Substitutions in a helical minibinder against a bacterial thermonuclease family protein

The starting design was a 69-residue minibinder that laid its second and third helices against a bacterial thermonuclease family protein. All structures and binding changes here are a model's predictions, and none was observed experimentally.

Target sequence: LTGDSWSADAVTYRLYGVQACLRGTSFTNGHGLKRDCGEASLAMLVALTRDLRPQCYNAVEVPQTRTIFVFCAAIPTTGAGAGSRIDLGTALIATGFAFASLKPDGQPVHPPYWVAQEIAAQSKAGLWAFADLPDPNAIILKT

Starting binder: SKEEIKELIKILEEIEEEAKGNPRLAFKIKALINWLKEQLKKDVPPKILEIYVIITVQLIYLLRKFINQ

In silico complex, binder last:
């Protein structure tokens, strides 16, 4: 399990176009303590899934790696936005707990999520509030 | 539906103009607009097209809130 994936019946499900913060990378929180960034992304995924109970739809299937990329959406019954349709990937990125996946050329896998990330970054939402945020796309693209 | 996407593109074009003082954001809004226009040319499965509508409506709400803060 990561902040953008889960497993069921030997299949890995991943949110299409969403990149969670990487486990083993860290940020310094508001109290000066180092925290695992991948765990922060995972905690938000768990919370949103629990609260929204979204329905997921297959976008891309990759049998070679037993992976299915999905979009997940919900209609919340309570709270802010009740009765409105919500995309899980957009919510994770806009709240600052996940990132838009980038292709090797630096362009987004899913352009709507690039916009969500820019809003989160400029708003200092979630993990963007921390100056030493370990951007997973910068780390992944270096390798 | 594709008609919903066309209306959302018009709204995004207005938001892009409002965001011209924020070039990083405006650039990415333009990329989204161009991508949506390309999706209109394709045979996108109806369930996927509906998700694109959901995402775009959600983003318009967030963009208006962010710009008008």
């Amino acid at each position: 399990l990561t902040g953008d994936s889960w497993s069921a019946d030997a299949v890995t499900y991943r949110l299409y176009g969403v990149q969670a913060c990487l486990r083993g990378t860290s940020f310094t929180n508001g109290h000066g303590l180092k925290r695992d960034c991948g765990e922060a992304s995972l905690a938000m995924l768990v919370a949103l899934t629990r609260d929204l109970r979204p329905q997921c739809y297959n976008a891309v299937e990759v049998p070679q790696t037993r992976t299915i990329f999905v979009f997940c959406a919900a209609i919340p019954t309570t709270g802010a936005g009740a009765g409105s349709r919500i995309d899980l990937g957009t919510a994770l990125i806009a709240t600052g707990f996940a990132f838009a996946s980038l292709k090797p050329d630096g362009q987004p896998v899913h352009p709507p999520y690039w916009v969500a990330q820019e809003i989160a970054a400029q708003s200092k939402a979630g993990l963007w509030a921390f100056a030493d945020l370990p951007d997973p796309n910068a780390i992944i693209l270096k390798t | 539906s594709k008609e919903e996407i066309k209306e959302l593109i018009k709204i995004l074009e207005e938001i892009e103009e409002e965001a011209k003082g924020n070039p990083r954001l405006a650039f990415k809004i333009k990329a989204l607009i161009n991508w949506l226009k390309e999706q209109l040319k394709k045979d996108v499965p109806p369930k996927i097209l509906e998700i694109y509508v959901i995402i775009t409506v959600q983003l318009i709400y967030l963009l208006r809130k962010f710009i008008n803060q």

Binder helix 2 followed the target from His110 to Glu118, with Arg24 and Lys28 forming salt bridges to that glutamate. Helix 3 stretched from the target's Tyr57 and Phe71, past Arg85 and Asp87, to Ile119 and Ser123. Each design below was made from the current lead, meaning the best binder up to that point, and all substitutions refer to the binder.

1. Introduced into the binder, K47Q and L59T gave an essentially unchanged predicted affinity. Gln47 let go of target Tyr57, and the shorter Thr59 kept target Val115 but no longer reached Pro112 or Ala116. Binder Leu62 picked up target Ala94, perhaps offsetting this, while Phe66 lost target Ser123. The starting design remained the lead.

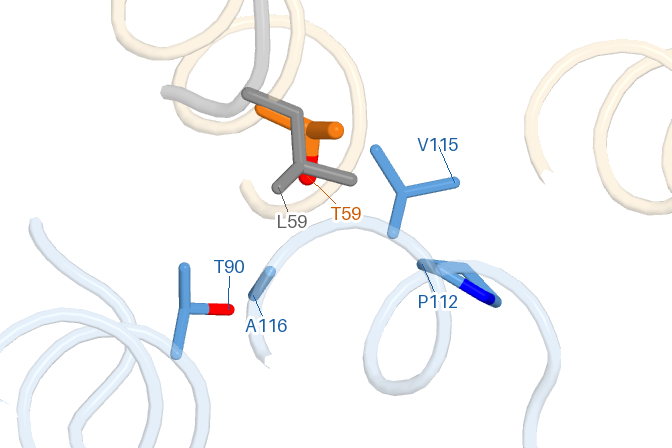
L59T near target Thr90, Pro112, Val115 and Ala116, with the old side chain gray, the new one orange and target residues blue. Only one of the repeated predictions is pictured each time, with dashes for its possible hydrogen bonds; the description keeps to bonds found in a majority of the models.

2. For R24K with L25E, the affinity prediction went down. Both positions had rested against target Glu118, but the replacements only grazed target Gln122. The salt bridges from positions 24 and 28 disappeared, as did binder Asn22's hydrogen bond. A glutamate beside Glu118 plausibly repelled it, and new contacts elsewhere did not compensate.

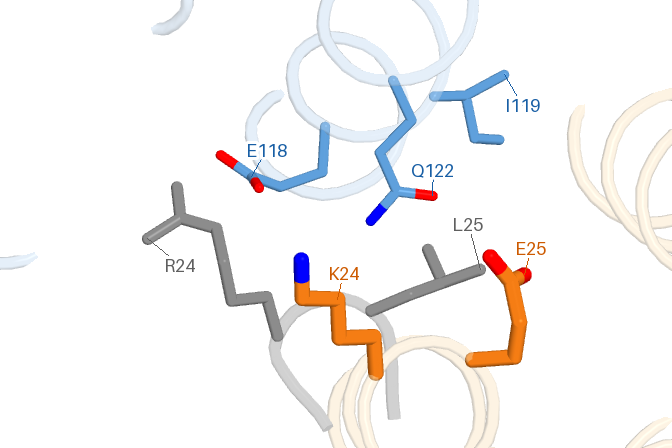
R24K and L25E with target Glu118, Ile119 and Gln122.

3. I29Y and I48H, compared with the current lead, were predicted to reduce affinity. Position 29 only brushed target Val115 either way, and position 48 traded a faint contact with target Phe71 for one with Ala59. Binder Leu59 lost target Val115, but such small changes explain little.

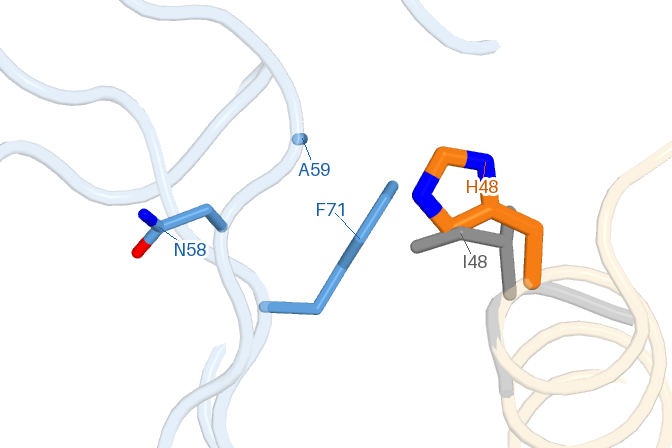
I48H beside target Asn58, Ala59 and Phe71.

4. With K28R and I55Q in the binder, predicted affinity improved. Arg28 kept the salt bridge to target Glu118 and added a hydrogen bond to the backbone of target Trp114. Ile55 had lain against target Phe71, Asp87, Pro112 and Tyr113, whereas Gln55 hydrogen-bonded to Asp87, His110 and Tyr113. An amide can both donate and accept, which probably suited this partly polar pocket. Either substitution could have supplied the gain, and both went into the new lead.

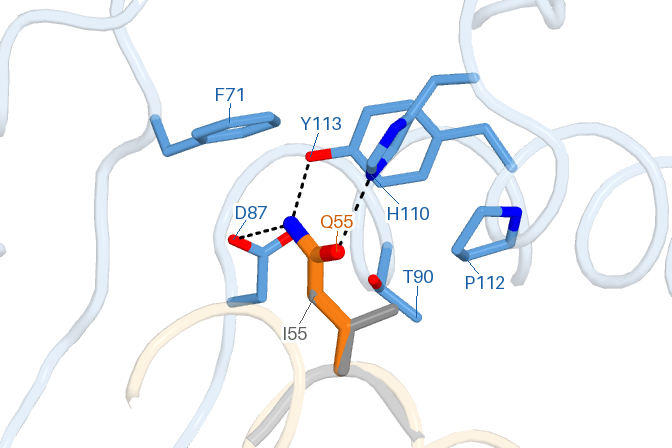
I55Q among target Phe71, Asp87, His110, Pro112 and Tyr113.

5. N22Q plus I29G sent predicted affinity sharply down. Gln22 retained the hydrogen bond to target Gln122, and position 29 stayed marginal to target Val115, so the contacts give no explanation. Glycine may have destabilized helix 2, since it favors helices poorly and leaves no side chain to support the fold.

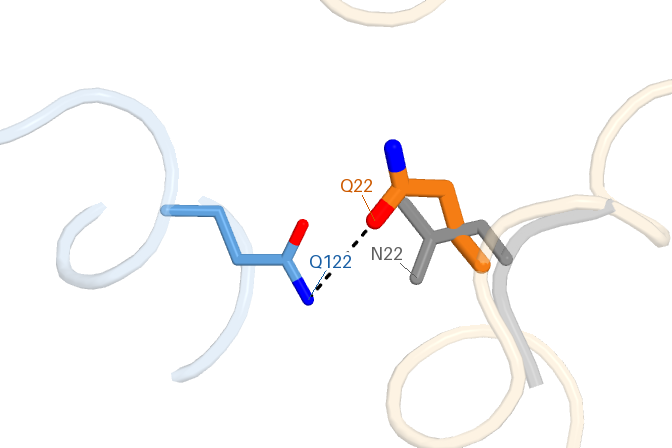
N22Q next to target Gln122.

6. Relative to the current lead, R24K and F66V were expected to weaken binding. Lys24 still touched target Glu118 but made no salt bridge. Phe66 had covered target Ile119, Gln122 and Ser123, a patch that the small valine scarcely reached. Either loss could have mattered.

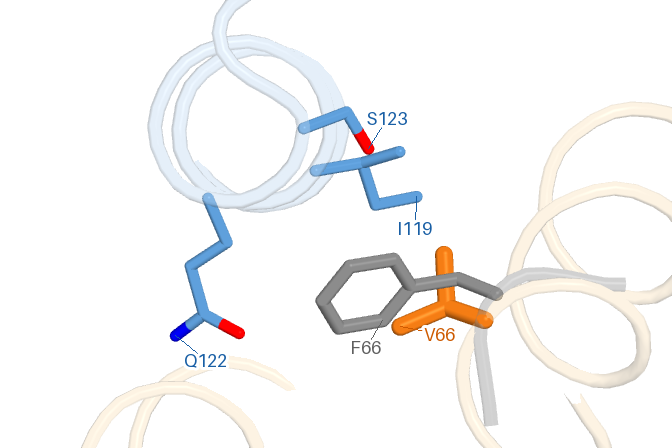
F66V facing target Ile119, Gln122 and Ser123.

7. Putting in F27T and V53I left predicted affinity about level. Thr27 gave up the phenylalanine's contact with target Trp114, while binder Arg28 gained target Val115. Position 53 remained at the fringe of target Arg85. The ring at 27 therefore looked dispensable, though the lead did not change.

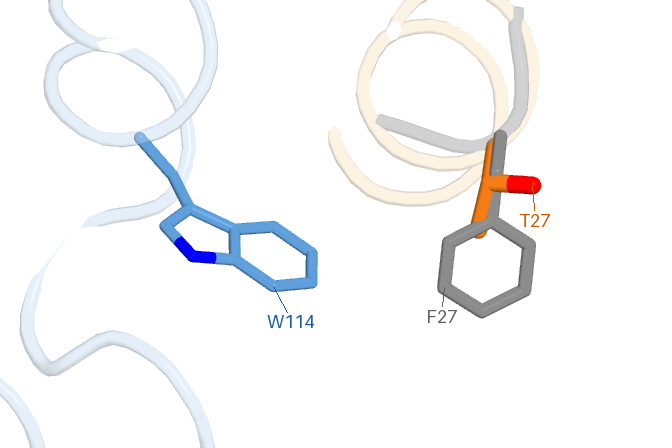
F27T beside target Trp114.

8. The affinity call for L59Q with F66V was a predicted drop. Gln59 hydrogen-bonded to target Thr90 and the Ala116 backbone, but surrendered leucine's nonpolar contacts with target Pro112 and Val115. Val66 again fell short of its patch. Valine was common to this design and design 6, which makes it a suspect without clearing the glutamine.

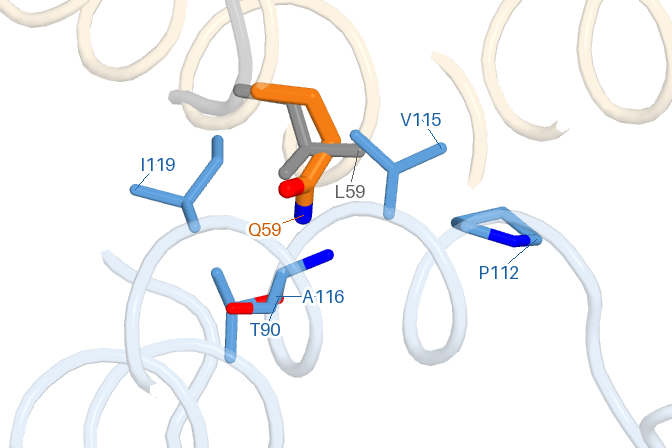
L59Q among target Thr90, Pro112, Val115, Ala116 and Ile119.

9. F27E and Q69D, set against the current lead, were predicted to lower affinity. Glu27 lost target Trp114, and the terminal position 69 had no lasting contact before or after. Threonine had shed the same Trp114 contact without apparent cost, so the added negative charge is a likelier cause, perhaps through repulsion from target Glu118.

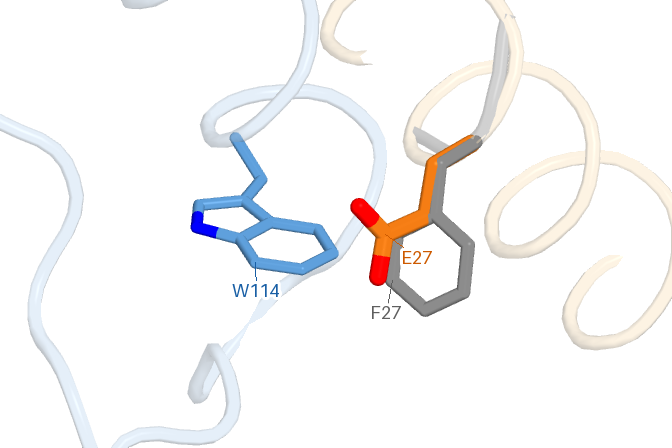
F27E beside target Trp114.

10. Once introduced, F27H and L32Q gave a higher predicted affinity. His27 kept a ring against target Trp114. Leu32 had touched target Pro111, Pro112 and Val115, while Gln32 held only Pro112, and binder Arg28 now reached Val115. Polar side chains may suit this edge of the interface, but the contacts do not clearly account for the gain. The pair was carried forward as the new lead.

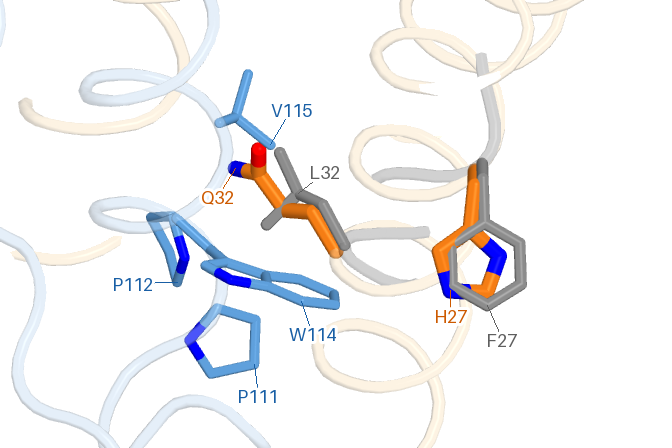
L32Q and F27H with target Pro111, Pro112, Trp114 and Val115.

11. Q32F together with Q55S brought a steep fall in predicted affinity. Phe32 added target Val115 to its Pro112 contact. Ser55 kept the hydrogen bond to target Asp87 but lost those to His110 and Tyr113. Serine was probably too short to span the pocket, although the bulky phenylalanine may share the blame.

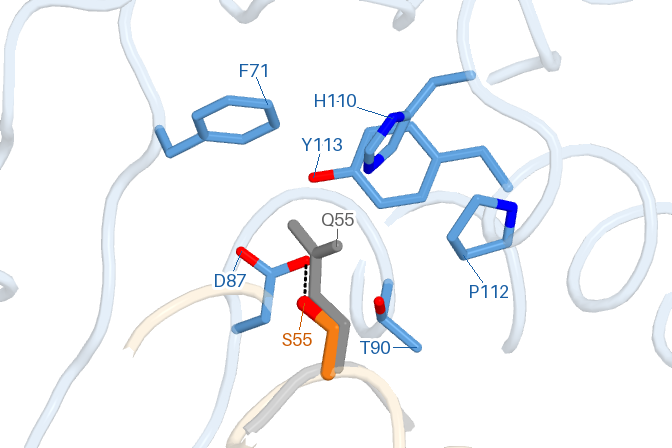
Q55S among target Phe71, Asp87, His110, Pro112 and Tyr113.

12. I51M and L63I were predicted to preserve the current lead's affinity. Met51 kept target Tyr57 and Phe71 and extended to Ala73, while Ile63 met target Val115 and Ile119 just as leucine had. Both sites seemed to accept another similarly sized hydrophobic residue, but neither substitution was retained.

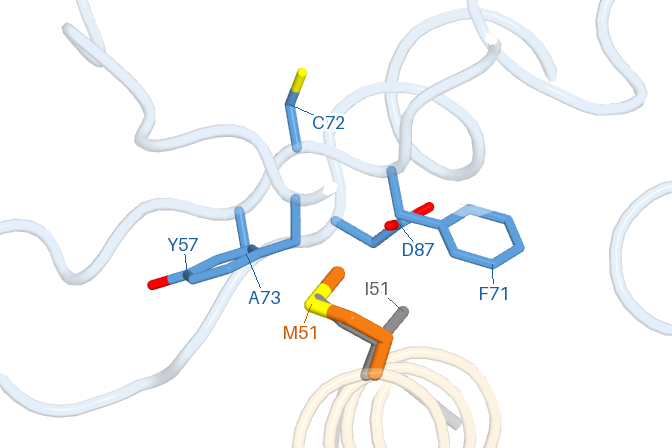
I51M near target Tyr57, Phe71 and Ala73.

13. Built into the binder, R28N and E50N gave a weaker predicted affinity. Asn28 preserved the hydrogen bond to the target Trp114 backbone but lost Glu118. Asn50 only skimmed target Arg85, with which the glutamate had paired. Removing these salt bridges was the likely cost, though their shares cannot be separated.

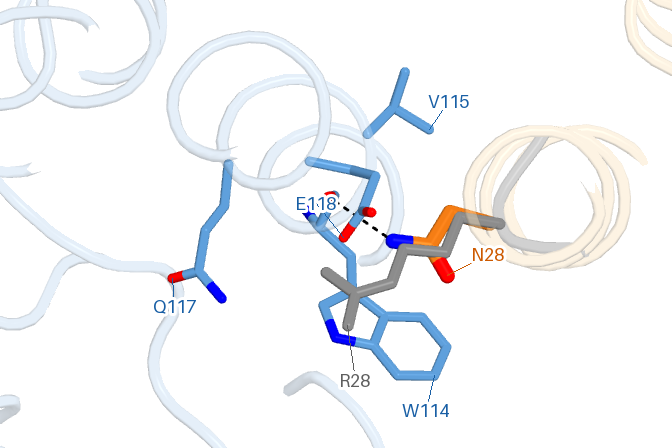
R28N with target Trp114, Val115 and Glu118.

14. With L25H and Q32N, the affinity prediction dropped a long way. His25 stayed against target Glu118 and added a hydrogen bond to target Gln122. Asn32 touched target Pro111 and Val115 as well as Pro112. Binder Phe66 did lose target Ile119, but the contacts hardly explain so large a decline. Asparagine's low helix propensity may have contributed.

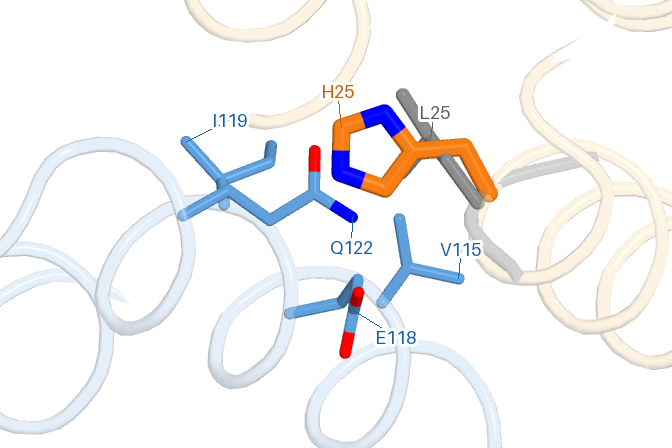
L25H near target Val115, Glu118, Ile119 and Gln122.

15. W35E and I48V, compared with the current lead, were predicted to diminish affinity. The broad tryptophan ring had covered target His110, Pro111 and Pro112, of which Glu35 kept only Pro111. Val48 no longer reached target Phe71, and binder Tyr52 lost it too. Both patches presumably needed more nonpolar bulk.

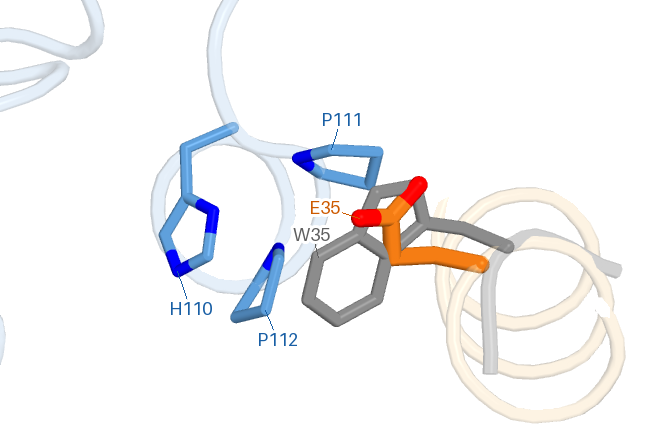
W35E against target His110, Pro111 and Pro112.

16. Introducing R28W and I29R left predicted affinity badly compromised. Trp28 spread across the target helix from Trp114 to Gln122, but without arginine's salt bridge or backbone hydrogen bond. Arg29 made no stable contact. Binder Arg24 also left target Glu118 for Gln122, and Asn22 lost its hydrogen bond. The wider coverage apparently could not replace that polar network.

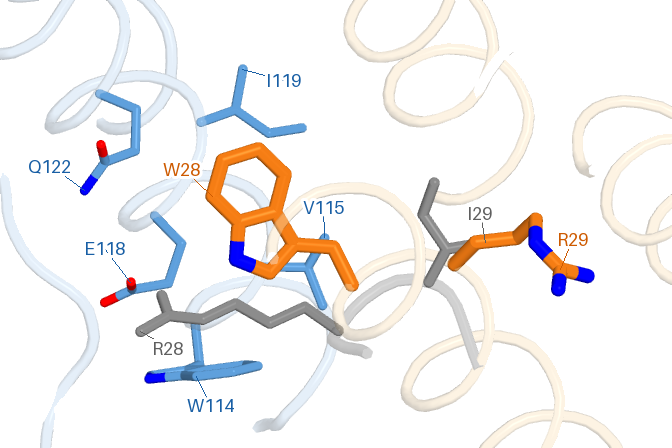
R28W and I29R with target Trp114, Val115, Glu118, Ile119 and Gln122, the old binder laid onto the new pose.

17. For K47E with F66L, predicted affinity came out roughly flat. Glu47 still leaned on target Tyr57 despite the reversed charge. Leu66 lost target Ser123 but held Ile119 and Gln122, and binder Leu62 gained target Ile119. Leucine seemed to have the reach that valine lacked. The lead stayed as it was.

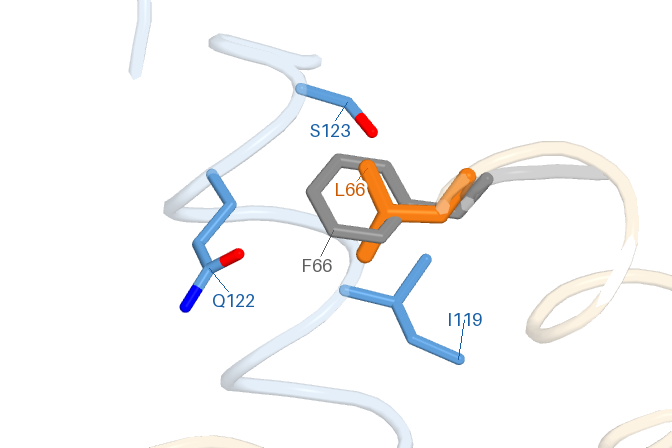
F66L facing target Ile119, Gln122 and Ser123.

18. Against the current lead, K47M and Q58P were predicted to cost affinity. Met47 kept target Tyr57. Pro58 lost glutamine's contacts with target Ile86 and Thr90 and its hydrogen bond to the Asp87 backbone, and binder Phe66 slipped off target Ile119. Proline, which also disrupts helices, was the likelier cause, given how tolerant position 47 had appeared.

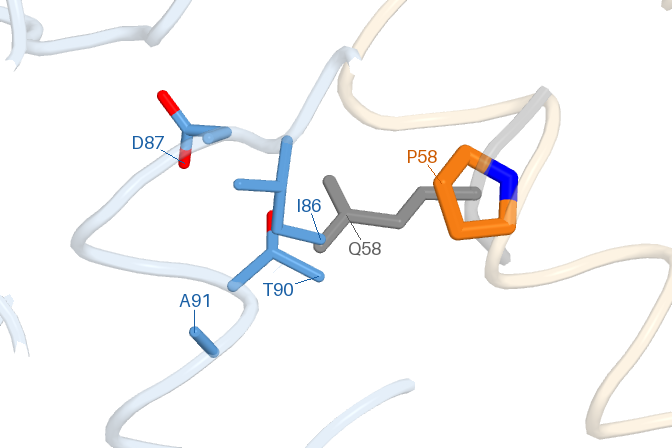
Q58P near target Ile86, Asp87, Thr90 and Ala91.

The best binder overall was design 10, carrying F27H, K28R, L32Q and I55Q. It was predicted to bind better than the starting design, with a confidently modelled interface.

Final binder: SKEEIKELIKILEEIEEEAKGNPRLAHRIKAQINWLKEQLKKDVPPKILEIYVIQTVQLIYLLRKFINQ

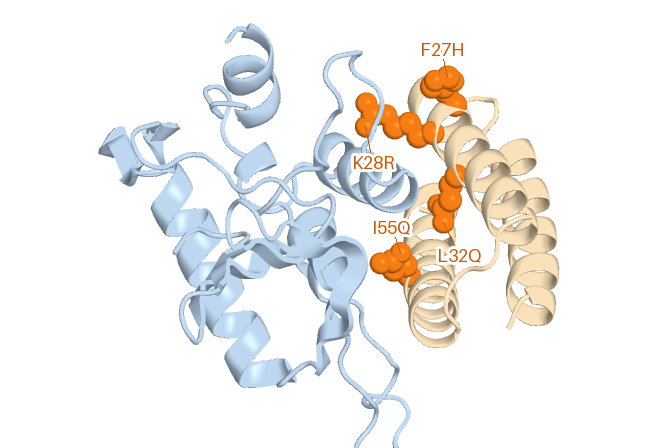
The final complex, with the target pale blue, the binder pale orange and side chains that differ from the start as orange spheres.

Since substitutions came in pairs, the preferences at individual positions are inferences. The predictions favored arginines at binder positions 24 and 28 around target Glu118, an acid at 50 opposite target Arg85, and glutamines at 55 and 58, where they hydrogen-bonded to the target around Asp87. They also favored tryptophan at 35 over target Pro111 and Pro112, hydrophobic residues at 51 and 63, and phenylalanine or leucine at 66 against target Ile119. His27 and Gln32 did well together, and position 47 appeared permissive.

The modelled results argued against acids at 25 or 27, glycine or proline within the binding helices, and side chains at 35, 55 or 66 too short to reach their partners. Extra contacts were no guarantee of a predicted gain, especially when they came at the expense of the salt bridges to target Glu118.